Biochemist: The target is heme oxygenase (biliverdin-producing) from Clostridium: MSKEKLMLNIRENTKDLHAMAESTGFIKRLFAEKASKDSYAEYLFNLYFIYKTIEEEMDKNKDNEVIKPFIYEELKRGKAIEKDLELLLDEKMKEIIPLKSTEVFVNRLKEVSKGQPELLVAHAYTRYLADLFGGRQMFSLMENYYKVDREALNYHVFEGIKDIRSFVGVYHNKLNEINLPEELQDKFLNEVNLTYLFNVSVSEEMEFKLNKSEK

The starting minibinder is: MKEFLKFLLKYVENNPNPDTPEEMKELVRILYPARSESGGADGEEYKLFKEIFELLEEQKKKR

Backbone model:
Amino acid sequence: MSKEKLMLNIRENTKDLHAMAESTGFIKRLFAEKASKDSYAEYLFNLYFIYKTIEEEMDKNKDNEVIKPFIYEELKRGKAIEKDLELLLDEKMKEIIPLKSTEVFVNRLKEVSKGQPELLVAHAYTRYLADLFGGRQMFSLMENYYKVDREALNYHVFEGIKDIRSFVGVYHNKLNEINLPEELQDKFLNEVNLTYLFNVSVSEEMEFKLNKSEK
Amino acid sequence: MKEFLKFLLKYVENNPNPDTPEEMKELVRILYPARSESGGADGEEYKLFKEIFELLEEQKKKR
Repeated sequence: MSKEKLMLNIRENTKDLHAMAESTGFIKRLFAEKASKDSYAEYLFNLYFIYKTIEEEMDKNKDNEVIKPFIYEELKRGKAIEKDLELLLDEKMKEIIPLKSTEVFVNRLKEVSKGQPELLVAHAYTRYLADLFGGRQMFSLMENYYKVDREALNYHVFEGIKDIRSFVGVYHNKLNEINLPEELQDKFLNEVNLTYLFNVSVSEEMEFKLNKSEK
Repeated sequence: MKEFLKFLLKYVENNPNPDTPEEMKELVRILYPARSESGGADGEEYKLFKEIFELLEEQKKKR
């Protein structure tokens, strides 16, 4: 109660949540080299709806003083993912639809935007930091093991950011200085936990779908 | 899945806030029936799913 436990809790939870996310679901399959180009494309298709919604809802709230410092055009993934999907989705994948967990996640983002839009930052920073930290490793895995054409890996590349390490420092400092109203601080921590739960749920539903179709 | 379910259970136990019970229940409904249809859920996963769902129902009744 007497300390800045919010920021400490966010830091501790993020480390544990990230480790858990890599140890389960489709993400575990991907790192274990047991996925495929098609499964990656379908997973990326689901991520597209998540990023598109985050980015659109954040833009709607661009004048919000809590949100404004976190809006960076060079971070946006929606268009990069669109380019990737144009190359990765073929004729046999025309009938794919978003996973149900993806729809639940999108609905949460829209509810947050209408009610307490400052909480969108919890979703945005979680995704973007993971992308900035892990993008090079993912690019290499997809190109070298899965043989995905580098022209279809735009999601993992931040063309507008010349020095990733420096940018991460700047972005992380904005998180440390986030000016949340006191009544939102507990809700923000909760929303950080929720964004990982939603993201892992998409990964797990994708994994289940792959197991079912392989039978 | 077990690690995720263990985390979800701990989250629900530590967060009695009703703001999220319906979203969490929907996620459980999505994942549980899918596992049951596959025949792949083991006894521990089933117990975790059931315990999570019961806690979420209990939280709903308190609100």

Structural biologist: Every structure and outcome here is a computer prediction, not a laboratory measurement.

Biochemist: What does the binder mutant Leu27→Phe/Ala34→Tyr do?

Structural biologist: In the binder's second helix, Leu27 lies against target Ser101, Val104, Phe198 and Ser201, and Ala34 against Phe208. Computed binding is essentially unchanged, so the starting design remains the baseline. Phe27 loses Ser101, while Tyr34 adds target Glu205. Both sites seem to accommodate a ring without obvious benefit.

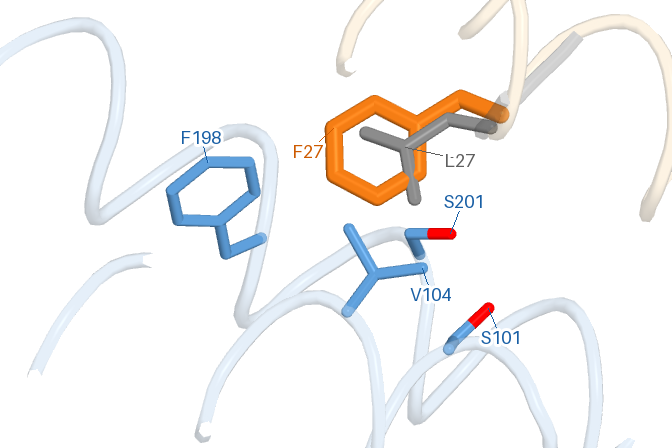
Leu27→Phe beside target Val104 and Phe198, with the old side chain gray, the new one orange and target residues blue. In every panel, a dashed line is a polar contact in that particular model; some don't hold up in repeat predictions, and the text doesn't count them.

Biochemist: And Glu23→Lys/Leu27→Arg?

Structural biologist: Besides Leu27, this replaces a glutamate that forms a salt bridge with target Arg108, touches Phe198 and sits near Glu111. The mutant is a poorer predicted binder, with no reliable placement. Lys23 might repel Arg108, and Arg27 would bring charge into a largely nonpolar patch.

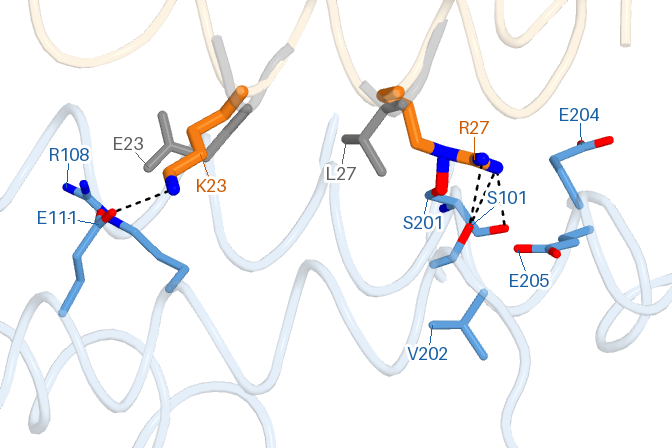
Leu27→Arg and Glu23→Lys with target Ser101, Arg108 and Glu111.

Biochemist: What about Asp19→Val/Ala34→Ser?

Structural biologist: Asp19, in a binder loop, only grazes target Arg108 and Lys187; Ala34 meets Phe208. Computed binding goes down. The docking is uncertain, and such modest original contacts don't explain why.

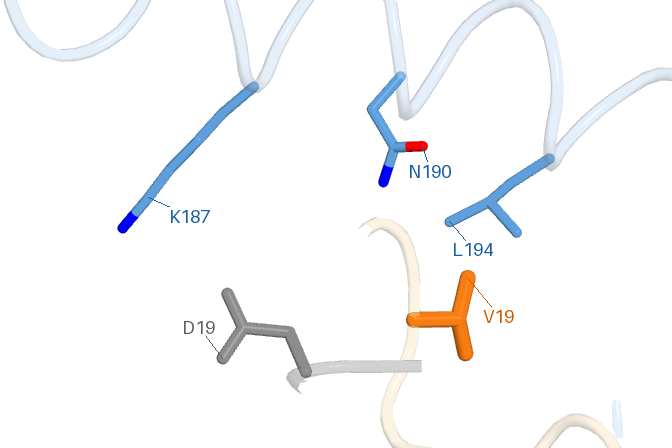
Asp19→Val, overlaid on the earlier pose, near target Lys187, Asn190 and Leu194.

Biochemist: How does Phe4→Lys/Glu23→Phe fare?

Structural biologist: Phe4, in the binder's first helix, nestles among target Met20, Leu197, Val200 and Ser201, while Glu23 pairs with Arg108. The model predicts a loss and cannot settle on an arrangement. Charging a hydrophobic anchor or removing the salt bridge could each be responsible.

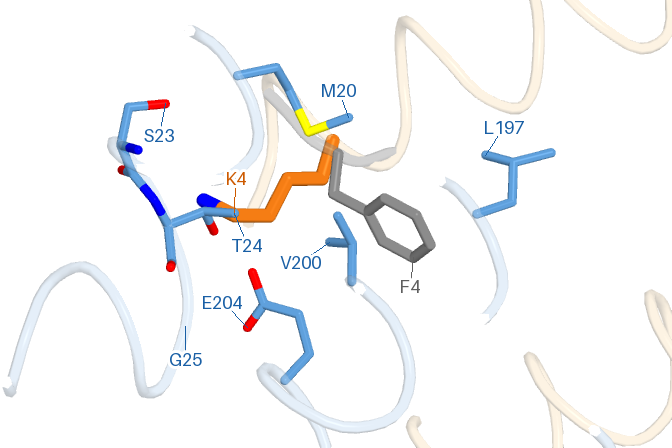
Phe4→Lys, superimposed on the earlier pose, among target Met20, Leu197 and Val200.

Biochemist: Suppose we take Met1→Gln/Leu27→Tyr.

Structural biologist: The binder's Met1 touches target Glu204 and makes a backbone hydrogen bond to Thr24; Leu27 occupies the patch by Phe198. This one is less likely to bind, by the model, and its position is unresolved. Since Phe27 was tolerated, tyrosine's hydroxyl may fit badly, though Gln1 could also matter.

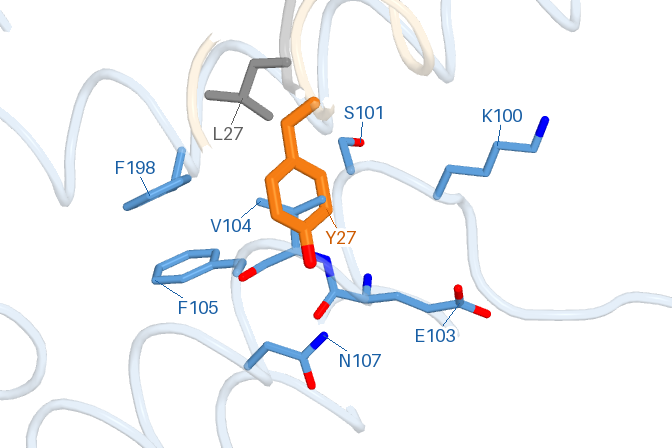
Leu27→Tyr, placed on the earlier pose, near target Ser101, Val104 and Phe198.

Biochemist: And Glu3→Tyr/Phe4→Asn?

Structural biologist: Binder Glu3 just brushes target Met20 and Ser23, beside the well-seated Phe4. The modelled interaction gets weaker, leaving no trustworthy contacts to inspect. I suspect a small polar asparagine cannot replace the ring's hydrophobic surface.

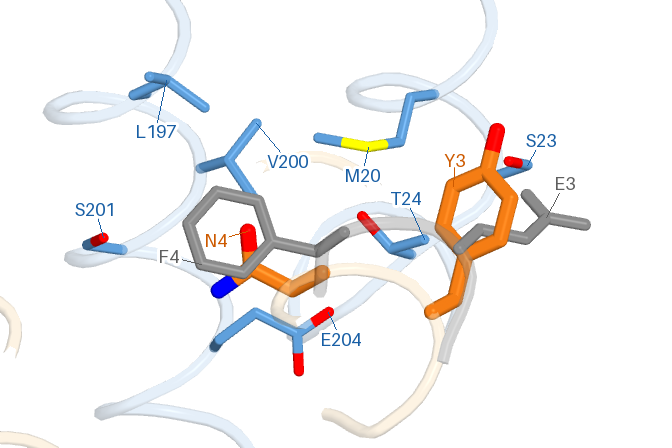
Phe4→Asn and Glu3→Tyr with target Met20, Ser23 and Leu197.

Biochemist: What happens with Tyr11→Phe/Pro33→Thr?

Structural biologist: Tyr11, in the binder's first helix, hydrogen-bonds to target Asn190 and also contacts Asn193, Leu194 and Leu197. Pro33, in the second, has no lasting target contact. The predicted gain is large, and this becomes the baseline. Phe11 keeps all four neighbors without the hydrogen bond, and Thr33 stays off the target. Dropping the hydroxyl may make the ring easier to bury, or removing proline may steady the helix; we can't separate the two.

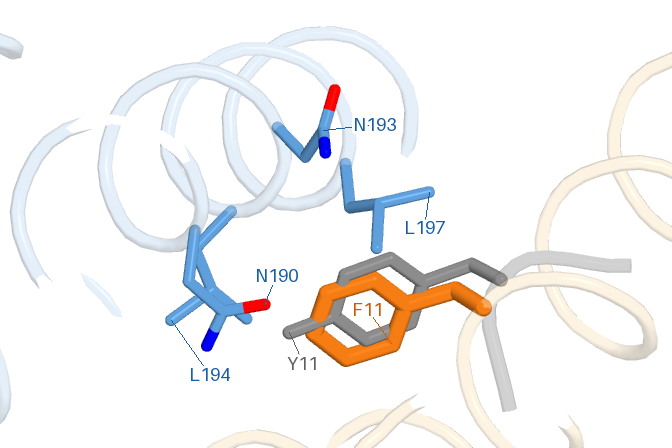
Tyr11→Phe against target Asn190, Asn193, Leu194 and Leu197.

Biochemist: From there, Phe4→Trp/Phe11→Leu?

Structural biologist: Phe4 now contacts target Met20, Leu197 and Val200, and Phe11 has those four neighbors. Computed binding drops. Trp4 retains only Val200, and Leu11 scarcely reaches Asn193, although binder Leu27 picks up Leu197. Both replacements are hydrophobic, so shape probably matters too.

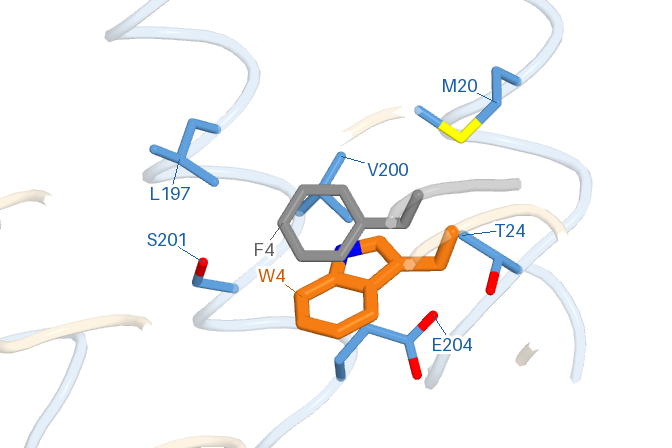
Phe4→Trp near target Met20, Leu197 and Val200.

Biochemist: How about Phe4→Ile/Glu37→Tyr?

Structural biologist: This replaces the same ring, plus the binder glutamate that forms a salt bridge with target Lys212. The result is a predicted loss. Ile4 gains target Thr24 and Glu204 but leaves Leu197, and Tyr37 hardly meets Lys212. New contacts elsewhere, with target Asn107 and Val104, apparently don't compensate.

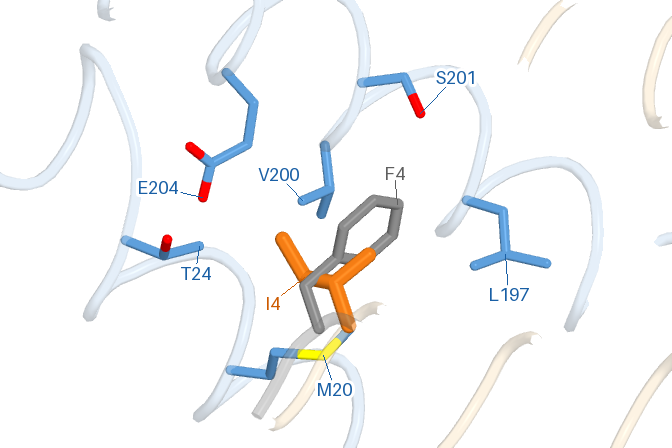
Phe4→Ile amid target Met20, Thr24, Val200 and Glu204.

Biochemist: And Glu23→Val/Ile30→Leu?

Structural biologist: Glu23 engages target Arg108 and Phe198, while Ile30, further along the binder helix, rests on Lys100. The modelled interaction weakens. Val23 keeps only Phe198, Leu30 adds Val104, and binder Phe11 and Leu27 shed contacts. Losing the acid near Arg108 is one plausible cause.

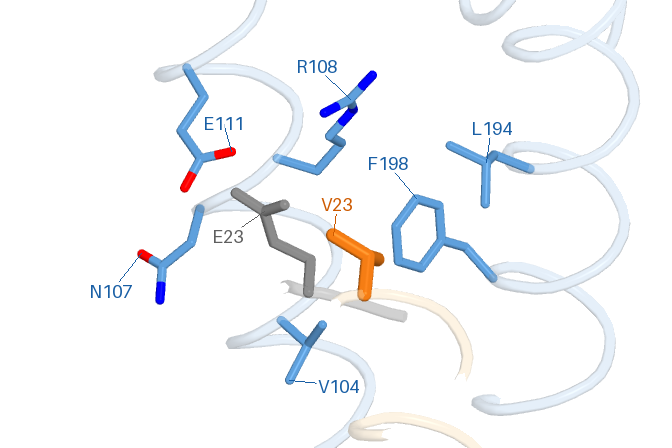
Glu23→Val near target Arg108, Glu111 and Phe198.

Biochemist: What comes of Phe7→Asn/Leu27→Phe?

Structural biologist: Phe7, in the binder's first helix, covers target Leu17, Met20 and Leu197; Leu27 meets Ser101, Phe198 and Ser201. Computed binding falls sharply. Asn7 keeps just Met20, Phe27 trades Ser101 and Phe198 for Leu197, and binder Phe11 shifts toward Leu17. Phe27 was tolerated earlier, so Asn7 or the combination may be unseating the helices.

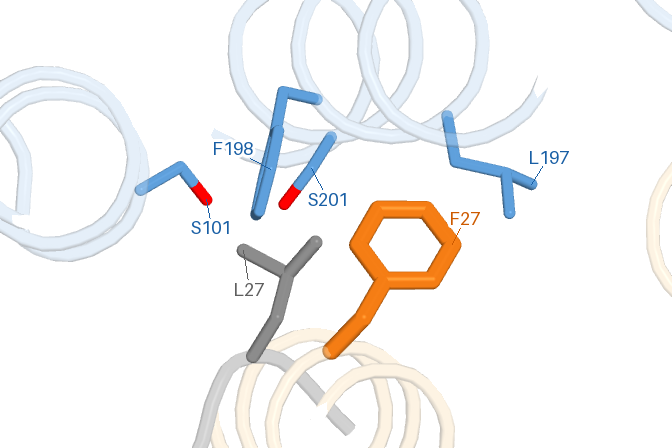
Leu27→Phe with target Ser101, Leu197, Phe198 and Ser201.

Biochemist: What of Met1→Glu/Phe4→Met?

Structural biologist: Met1 touches target Thr24, Glu204 and Phe208, and Phe4 sits by Met20, Leu197 and Val200. The mutant is a much poorer predicted binder. Glu1 lands near the like-charged Glu204, while Met4 touches Met20 and Glu204 but misses Leu197 and Val200. Repulsion and poorer packing probably add up.

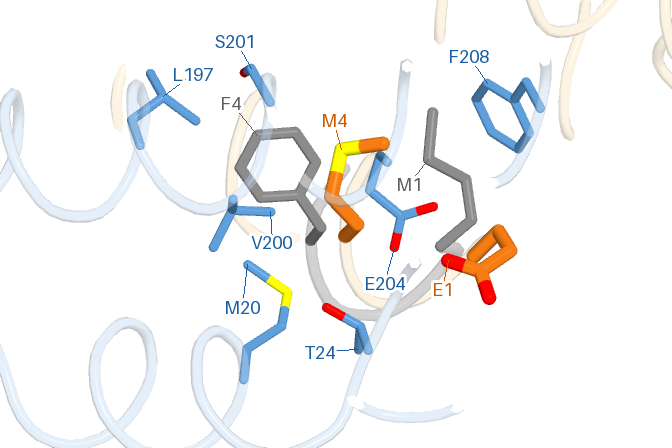
Phe4→Met and Met1→Glu near target Met20, Val200 and Glu204.

Biochemist: And Phe7→Glu/Thr20→Ala?

Structural biologist: Phe7 lies over target Leu17, Met20 and Leu197, whereas the binder's loop residue Thr20 has no consistent partner in this baseline. The modelled interaction gets stronger, so both swaps carry forward. Ala20 meets target Arg108 and Leu194, and Glu7 touches Met20 and, despite their shared charge, Asp16. Binder Lys10 gains a salt bridge to Asp16, and Asp19 a hydrogen bond to Asn190, while Phe11 trades Asn190, Leu194 and Leu197 for Leu17. The gain may come from this resettling rather than from glutamate itself.

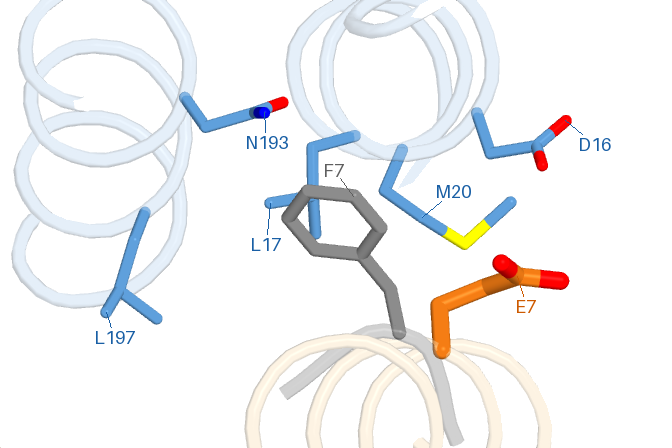
Phe7→Glu beside target Asp16, Leu17 and Met20.

Biochemist: What does Asp19→Ser/Glu23→Asp do?

Structural biologist: Asp19 has that hydrogen bond to target Asn190, and Glu23 now contacts Val104 and Phe198, close to Glu111. Computed binding goes up, making this the baseline. Ser19 only skims its surroundings, and Asp23 keeps the same neighbors, Glu111 included. The contacts don't explain the gain.

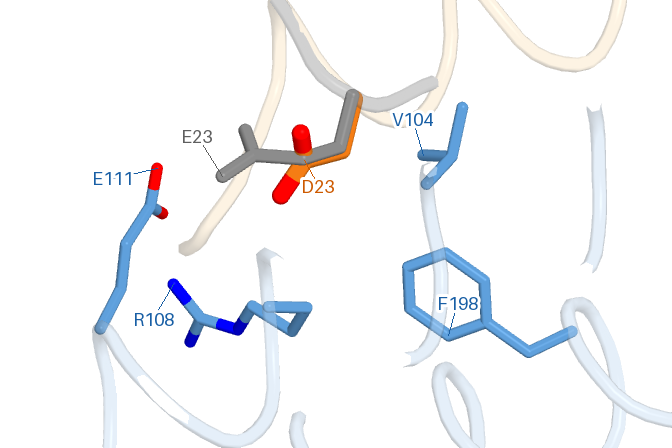
Glu23→Asp among target Val104, Arg108, Glu111 and Phe198.

Biochemist: How does Leu8→Lys/Leu27→Gln come out?

Structural biologist: Both binder leucines touch target Leu197, and Leu27 also meets Ser101, Val104, Phe198 and Ser201. By the model, the mutant is far less likely to bind, and no dependable complex emerges. Burying charged or polar groups against that hydrophobic surface is probably costly.

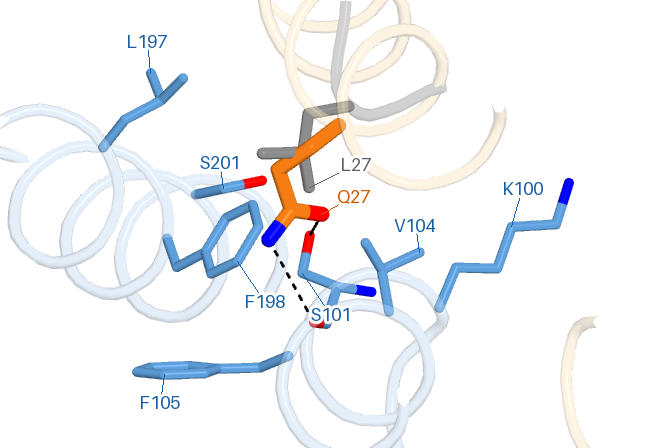
Leu27→Gln with target Val104, Leu197 and Phe198.

Biochemist: And Met1→Ser/Ile30→Val?

Structural biologist: Met1 leans on target Glu204 and Phe208, and Ile30 on Lys100 and Glu205. The pair brings a predicted loss. Ser1 makes a backbone hydrogen bond to Glu204 but lacks Phe208, and Val30 exchanges Glu205 for Ser101. Binder Asp23 moves from Val104 and Phe198 toward Arg108. The shorter side chains may let the binder slip.

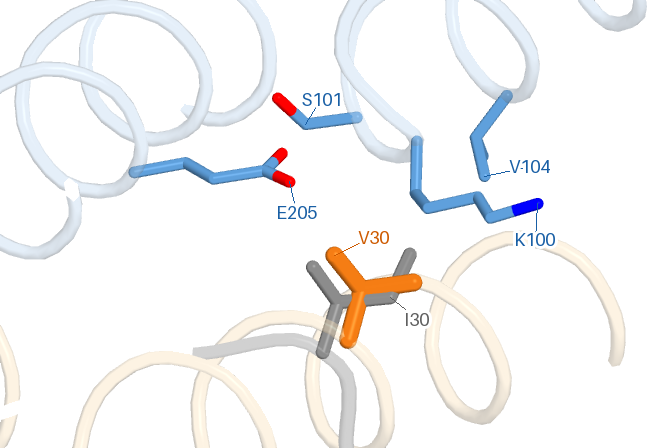
Ile30→Val near target Lys100, Ser101 and Glu205.

Biochemist: What about Ser19→Asp/Leu27→Arg?

Structural biologist: Ser19 lightly touches target Arg108, Lys187, Asn190 and Leu194, while Leu27 fills the patch around Phe198. Computed binding drops steeply, with no convincing docking. Earlier baselines accommodated Asp19, so arginine in a nonpolar site is the likelier cause.

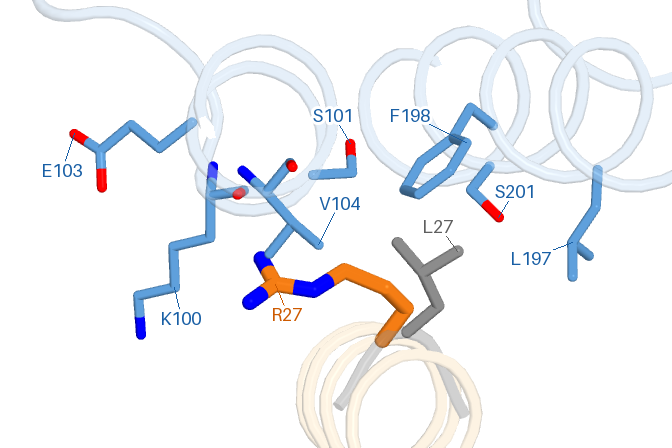
Leu27→Arg, mapped onto the earlier pose, among target Val104, Leu197 and Phe198.

Biochemist: And Glu7→Asp/Met24→Asn?

Structural biologist: Glu7 contacts target Asp16 and Met20; Met24, in the binder's second helix, lies across Leu194 and Leu197. The modelled interaction gets much weaker. Asp7 keeps only Met20, and Asn24 only Leu197. Asparagine is probably a poor cover for two leucines, though shortening residue 7 may contribute.

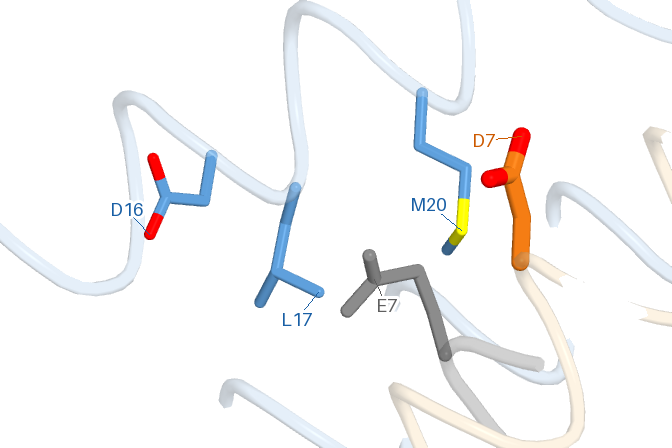
Glu7→Asp beside target Asp16, Leu17 and Met20.

Biochemist: Which design is best overall?

Structural biologist: The one carrying Phe7→Glu/Tyr11→Phe/Asp19→Ser/Thr20→Ala/Glu23→Asp/Pro33→Thr. It is a far better predicted binder than the start, with a confidently modelled interface: MKEFLKELLKFVENNPNPSAPEDMKELVRILYTARSESGGADGEEYKLFKEIFELLEEQKKKR

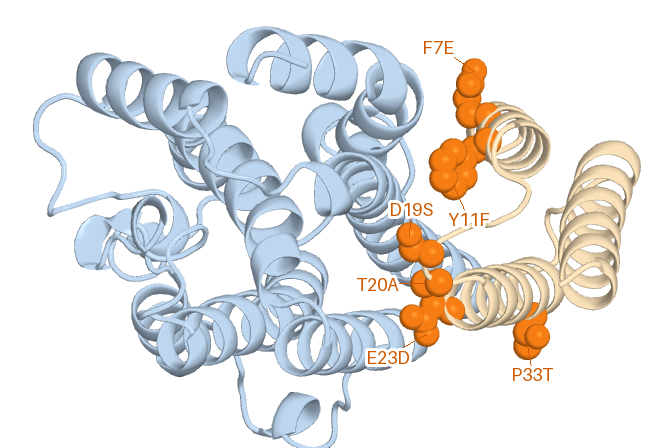
The final complex, with the target pale blue, the binder pale orange and side chains that differ from the start as orange spheres.

Biochemist: So what does this target want from a binder?

Structural biologist: The predictions favor hydrophobic side chains around target Leu197 and Phe198, supplied by binder Phe4, Leu8, Met24 and Leu27, with Phe11 beside target Leu17 and Asn193. Binder Met1, Ile30, Leu31 and Ala34 extend the contact toward target Lys100, Glu204, Glu205 and Phe208, and Glu37 pairs with Lys212. The best design also has an acid at binder position 23, small residues at 19 and 20, glutamate at 7 and threonine rather than proline at 33.

They disfavor polar or charged residues at binder positions 8, 24 and 27, an acid at position 1 near target Glu204, and every replacement tried for Phe4, even hydrophobic ones. Because the swaps all came in pairs, each single-position preference remains an inference.